The target is the ribonuclease P protein component from an unclassified Nitrospirota: MARLSEDRSFFLKKSGDIERVKKTGRRLPTPLFNLMSCRSDMPHARVGVIVGKRLGGAVVRNRAKRLFRELARRVRGRLVPGRDLLIFPRHGALEAAPLVLQEAWLAALRQQALMRSSEEA

The starting binder is a nanobody, numbered sequentially along its chain: DVQLQASGGGSVQAGGSLRLSCVASQNINDGWLLGWYRQVPGSQRERVALIYLTTTAYAGSVEGRFTISRDNAKNSIYLQMNNLKPEDSAVYYCRALFLGSYWGQGTQVTVSS

The two are predicted to dock like this:
Amino acid sequence: MARLSEDRSFFLKKSGDIERVKKTGRRLPTPLFNLMSCRSDMPHARVGVIVGKRLGGAVVRNRAKRLFRELARRVRGRLVPGRDLLIFPRHGALEAAPLVLQEAWLAALRQQALMRSSEEA
Amino acid sequence: DVQLQASGGGSVQAGGSLRLSCVASQNINDGWLLGWYRQVPGSQRERVALIYLTTTAYAGSVEGRFTISRDNAKNSIYLQMNNLKPEDSAVYYCRALFLGSYWGQGTQVTVSS
């Protein structure tokens, strides 16, 4: 229950919000995923994981979604508020070692100034 | 259209060392995911080592014996293989991944008991 409630407010679901980020967001490509972000009026960050059919079949897409939702949860409290993020997994993310994927994720967040400093947390 | 040329394979006695090299035809940098893979006939290609930014990762069977590194100025990826075992015998492939995935042609490593 607590995890589902936290997930409900954290993960982007509304198509209007998703389309706004796709249209206006700042894009950062990486070998393992694309990241897009833009400002929002929300008091906290939100994250959407967008998995297209080019990634593979339903099993592959569900695995990618689960993987990136878990990565996002681990940094939830460290994300800069007032930001909406979209993650577009690439096939390489499913083949990467966990430490490599984690480094790629954290580095991308830092490059787009989406992480609070440890002093501000 | 990145071409990768792998070299440094050969035959060696168990316990020996080899250093594999892979040269890219274009500049590579820390934002590329670089790796070495190997394949024994009849098996799937397996991941041996990866390097991305400052992070490396190794297959458990080679951890502590193999070291991946890169030299961006030379557009090169390396695999230092120490304390080689007969089960390390395989064709070794380098890989560079950014927006596209590029593979070298492979270099044979043969370890005699």

All structures and binding outcomes here are computational estimates, and none has been measured.

Given L33Y, the first mutant is expected to fall far short of the starting design in binding the target. The binder's L33, in CDR1, rests against target P31. With tyrosine there, the nanobody cannot be placed reliably on the target. The larger ring may fit poorly among its present neighbours, but there are no contacts to confirm this. The starting design remains the current lead.

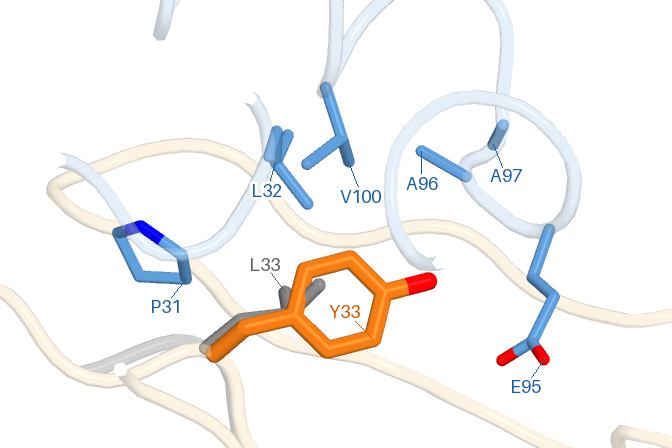
L33Y is shown with the old side chain in gray, the new one in orange, and target residues including P31, L32, A96 and V100 in blue. Dashes in these pictures mark polar contacts in a single prediction; only those that persist from model to model count as bonds in the text.

With L33Y and L53R together, the predicted interaction suffers badly. In the current lead, L53 of CDR2 lies against target E103. Arginine could in principle pair with that acid, but this mutant also lacks a dependable bound structure. Whatever L53R does alone, it does not rescue L33Y here.

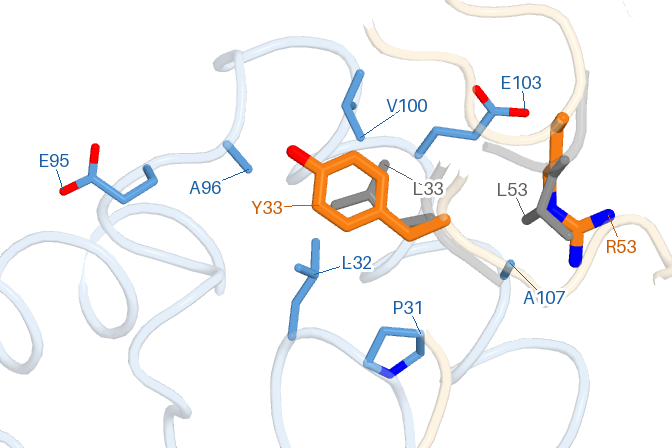
L33Y and L53R appear with target residues including P31, V100, E103 and A107.

For L33P, the computed verdict is strongly detrimental. Proline replaces the leucine that meets target P31, and no trustworthy binding arrangement emerges. Because proline restricts the backbone and lacks an amide hydrogen, it may distort this part of CDR1.

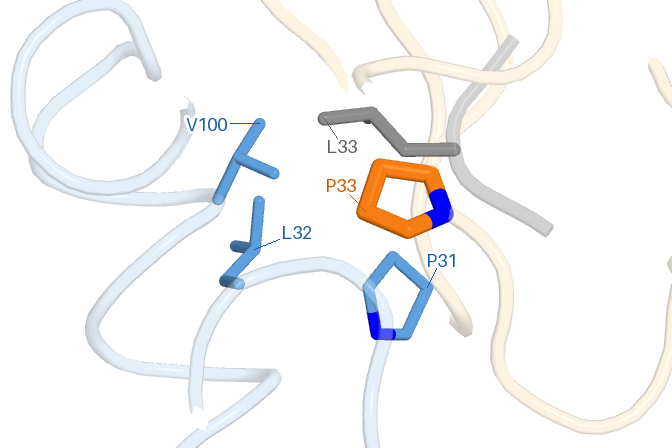
L33P is shown beside target P31, L32 and V100.

Carrying G31S and Y52L, the binder is predicted to engage the target less readily. Binder position 31, in CDR1, only grazes target P31 as either glycine or serine. In CDR2, Y52 spans target P31, V100 and A104, whereas leucine keeps the two helix residues and lets go of P31. The binder's L50 picks up target A96, yet the mutant still trails. Aromatic rings pack well on proline, so the missing ring is a plausible cause, though the edits are not separated.

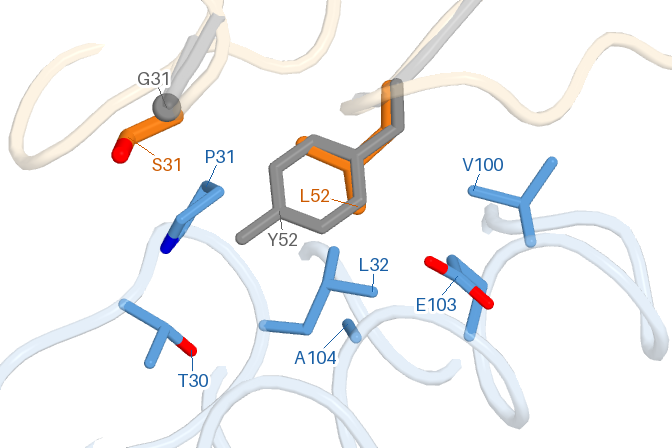
Y52L and G31S are drawn with target residues including P31, V100 and A104.

The next mutant combines L53F, A57P and F98H, and modelled binding drops sharply. In CDR2, F53 keeps target E103 and adds A107, while P57 settles against target A97 and V100, which alanine had only brushed. The binder's L33 also reaches target V100. In CDR3, however, the packing of F98 on target P31 gives way to faint histidine contacts with T30, P31 and R90. That loss, or backbone strain from proline, may outweigh the gains: added contacts do not guarantee a better design.

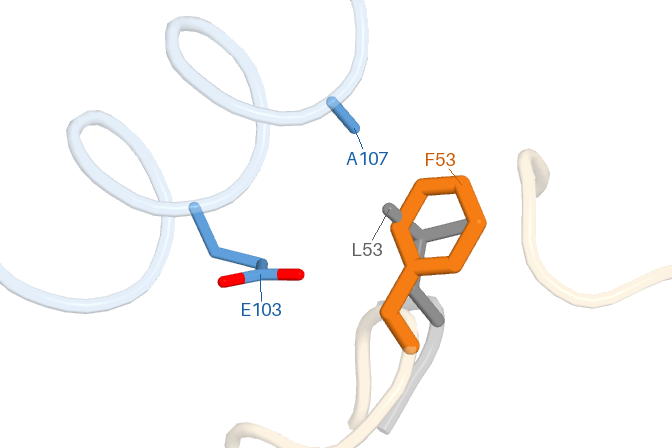
L53F is shown with target E103 and A107.

Given L97I and L99S in CDR3, the mutant is expected to bind less well than the current lead. The binder's L97 sits against target P31, but isoleucine, which branches closer to the backbone, hardly reaches it. The binder's L99 only skims target P29, T30 and R90; in the mutant, the backbones of S99 and F98 hydrogen-bond to R90. These bonds may be too little to offset looser packing on P31.

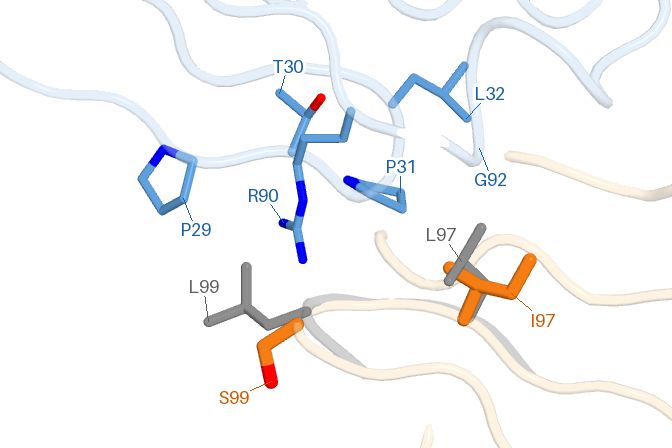
L97I and L99S appear among target residues including P29, T30, P31 and R90.

When the binder takes T55N, L97F and L99Y, the predicted interaction suffers greatly. In the current lead, T55 of CDR2 nestles against L99, V100 and E103 of the target helix. The edits put a more polar group there and two bulky rings in CDR3, one replacing the leucine on target P31. The resulting complex is too uncertain to show which change matters.

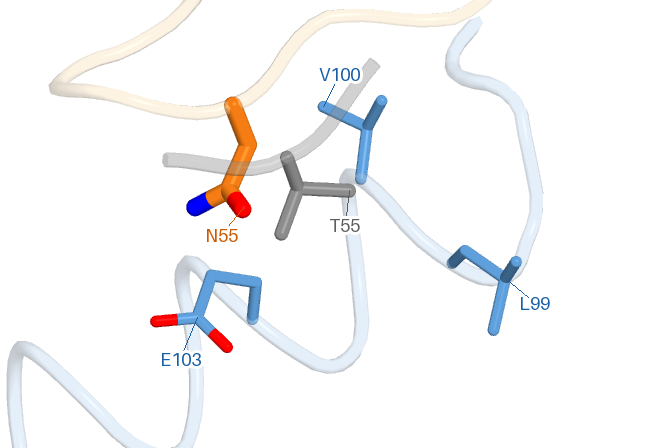
T55N is drawn against target L99, V100 and E103.

For G31N, L50D and L99E together, the computed verdict is beneficial. The binder's N31, like the glycine before it, scarcely meets target P31. In CDR2, L50 had packed against target V100; the shorter D50 only brushes A97 and V100, and the binder's L33 now packs against V100 instead. In CDR3, E99 lies against target R90, where a negative charge plausibly suits better than leucine, although no salt bridge appears. No single edit can take the credit, and all three carry forward in what becomes the current lead.

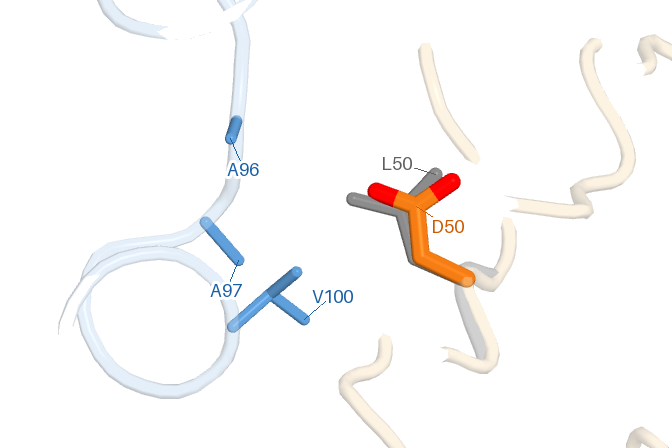
L50D is shown near target A96, A97 and V100.

With L53S, R95L and L97M, the binder is predicted to engage the target far less readily. Its S53 no longer holds target E103, and replacing R95 in CDR3 removes a salt bridge to target E95. Its M97 only skims target P31, L32 and G92. Elsewhere, binder Y52 trades target V100 for E103, binder F98 leaves target T30, and binder E99 gains a salt bridge to target R27 and a backbone hydrogen bond to R90. Weakening all three edited sites probably costs more than this rearrangement returns.

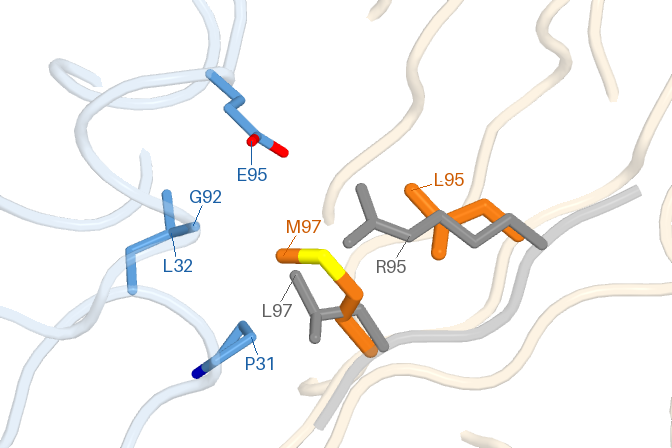
L97M and R95L appear with target P31, L32, G92 and E95.

Another mutant pairs L53G with T55N, and modelled binding falls steeply. Both original side chains lean on the target helix around E103, and without them no reliable complex is found. Glycine removes a side chain and loosens the loop, while asparagine may be too polar for target L99 and V100. Either could be responsible.

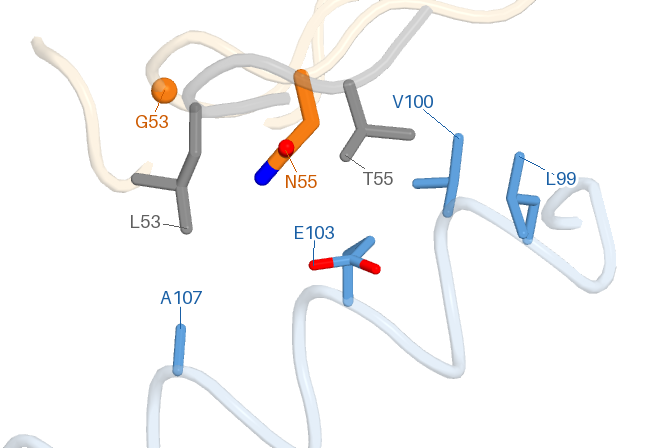
T55N and L53G are shown with target L99, V100, E103 and A107.

Given D50N and E99S, the mutant is expected to fall short of the current lead. The binder's N50 touches target A97 and V100 as lightly as aspartate does. Its S99 gives up glutamate's packing against target R90, while the backbones of S99 and F98 hydrogen-bond to that arginine. Each edit removes a negative charge, which may matter against a target so rich in arginine and lysine.

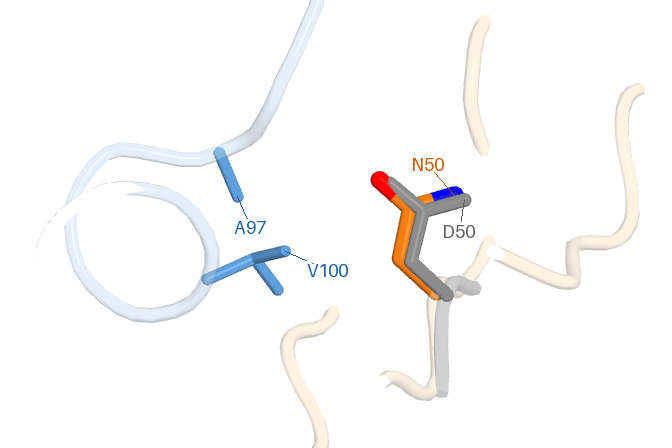
D50N is drawn beside target A97 and V100.

With L53R and T55V, the predicted interaction benefits. The binder's R53 keeps leucine's packing on target E103, adds a salt bridge to it and extends to A107. Its V55 meets target L99, V100 and E103 as threonine did, but with a methyl in place of the hydroxyl, which should suit this largely nonpolar patch. Binder Y52 also gains target E103, although the salt bridge from binder R95 to target E95 is absent in this model. The edits' separate shares are unknown, and both join the current lead.

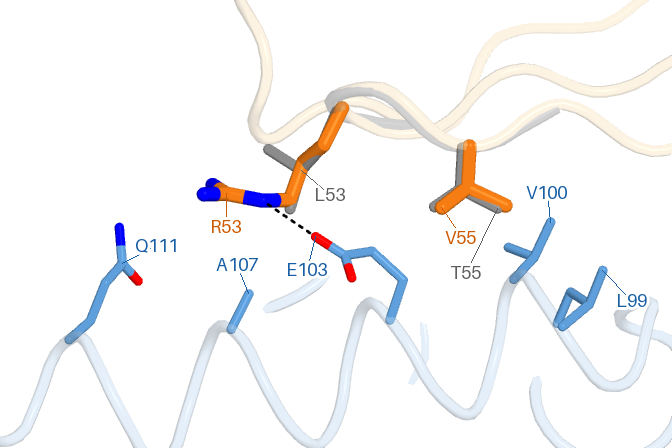
T55V and L53R appear with target residues including L99, V100, E103 and A107.

For L33Y, now made on this lead, the computed verdict is beneficial. Leucine covers target P31 and V100, and tyrosine adds L32 and A96, spanning more of the surface between loop and helix. The binder's D50 now hydrogen-bonds to the backbone of target A97 and packs against V100, and its framework residue R47 gains target A96. In exchange, binder Y52 releases target V100, and binder F98 releases target P29 and T30. Y33 is kept in the current lead.

The same edit was strongly unfavorable in the starting design, so its value depends on the rest of the binder. One possibility is that L50D makes room for the ring near target V100, though the other retained edits could contribute. A rejected edit can be worth retesting once its surroundings change.

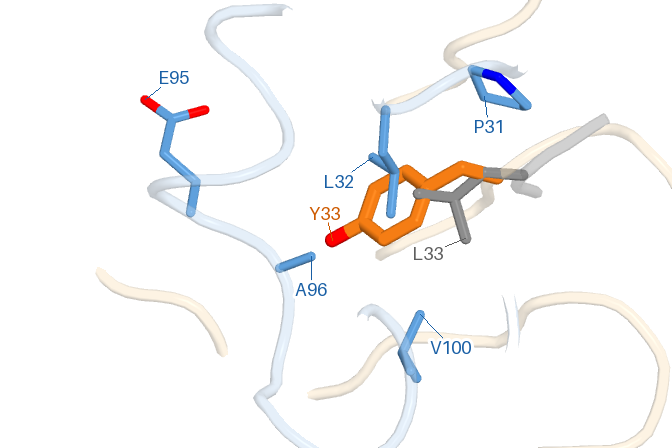
L33Y is shown among target P31, L32, E95, A96 and V100.

Carrying N31G, I51L and R95G, the binder is predicted to engage the target less readily. Its position 31 stays marginal to target P31, and position 51 in CDR2 loses only a glancing touch on target V100. In the current lead, R95 again forms its salt bridge with target E95, which glycine cannot do. Binder L97 also slips off target P31. Removing the arginine is the likeliest cause, though it is not tested alone.

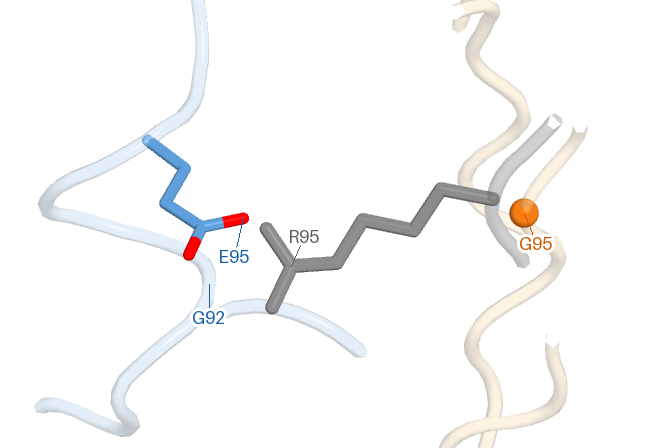
R95G is drawn with target G92 and E95.

The next mutant carries only V55L, and modelled binding drops. Leucine meets the same target residues as valine, L99, V100 and E103, so the contacts do not explain the result. A compact side chain may simply fit better against the helix than a longer, more flexible one.

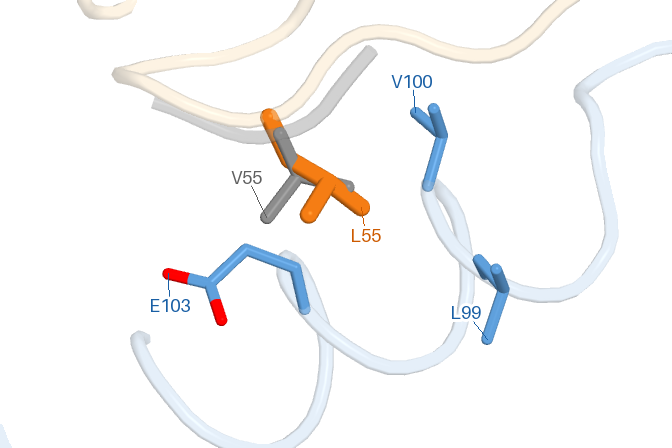
V55L is shown against target L99, V100 and E103.

Given Y33F, Y52F and S101G, the mutant is expected to bind far more weakly than the current lead. The binder's F33 retains tyrosine's packing partners, while F52 keeps target E103 and A104 but loses P31. Position 101 in CDR3 has no lasting contact either way. Elsewhere, binder R47 loses its hydrogen bond to the backbone of target E95 and its packing on A96, and binder R53 stops packing against target E103. A new hydrogen bond from binder Y37 to target E95 does not compensate. The tyrosine hydroxyls may help position neighbouring residues, although glycine could also unsettle CDR3.

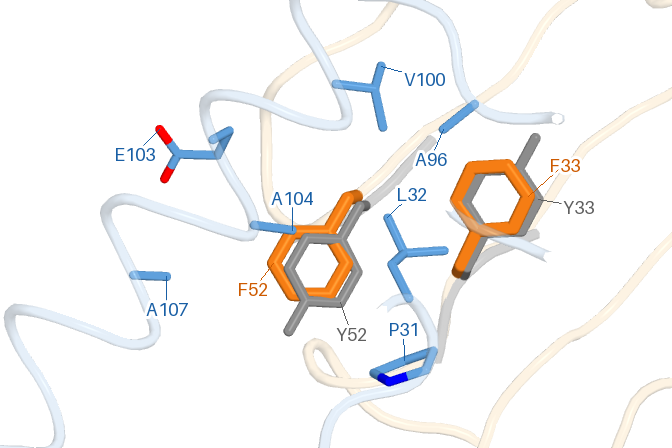
Y33F and Y52F appear with target residues including P31, A96, E103 and A104.

With Y52P, L97H and F98W, the predicted interaction suffers severely. In the current lead, Y52 and L97 both press on target P31, and the backbone of F98 hydrogen-bonds to target R90. The mutant has no credible bound arrangement, so its contacts cannot be read. Replacing two partners of P31 with a rigid proline and a polar histidine is a reasonable suspect.

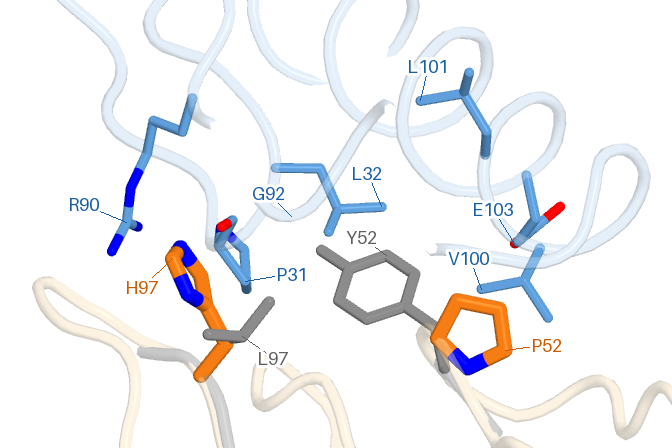
Y52P and L97H are shown with the mutant laid onto the earlier design's pose, near target residues including P31, R90, V100 and E103.

For Y33V, the computed verdict is strongly detrimental. Valine still meets target P31, L32 and V100 but does not reach A96. Other binder residues loosen too: R47 leaves target A96, D50 stops packing on target V100, and L97 leaves target P31. New contacts from binder Y52 to target V100 and from binder E99 to target P29 do not make up the difference. This lone edit suggests that the large ring supports the packing around it as well as its own.

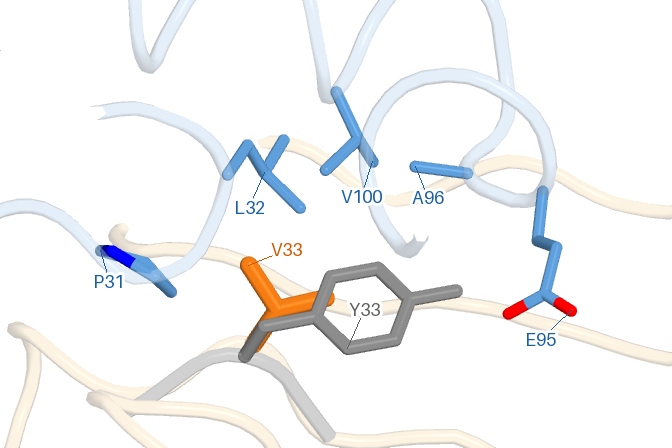
Y33V is drawn among target P31, L32, E95, A96 and V100.

The best design overall carries G31N, L33Y, L50D, L53R, T55V and L99E, and is predicted to bind far better than the start: DVQLQASGGGSVQAGGSLRLSCVASQNINDNWYLGWYRQVPGSQRERVADIYRTVTAYAGSVEGRFTISRDNAKNSIYLQMNNLKPEDSAVYYCRALFEGSYWGQGTQVTVSS

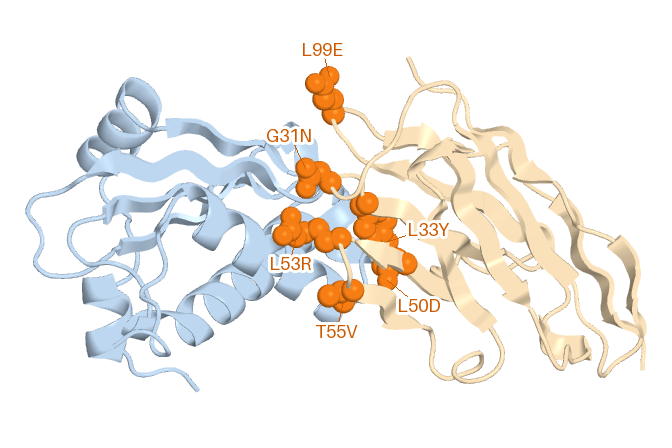
The whole final complex shows the target in pale blue and the binder in pale orange, with side chains that differ from the start as orange spheres.

The predictions favor a binder that covers both the target loop at P31 and the target helix around V100 and E103. The binder's Y33, Y52 and L97 surround P31, and every mutant that loses packing on it fares worse. Tyrosine is favored at binder position 33 only in the later background, which includes the small D50 hydrogen-bonding to the backbone of target A97. Along the helix, the preferred pair is a compact, nonpolar V55 and a long, positive R53 that pairs with target E103.

Polar contacts complete the interface. The binder's R47 and R95 hold the backbone and side chain of target E95, respectively, and the backbones of its F98 and E99 hydrogen-bond to target R90. Acids at binder positions 50 and 99 are favored over asparagine and serine, at least when changed together.

Single edits argue against proline or valine at binder position 33 and leucine at 55. Combined edits argue, less specifically, against asparagine at 55, very small residues at 53, and replacing the binder's Y52, R95 or L97. Above all, the predictions favor keeping close packing on target P31, even over gaining new contacts elsewhere.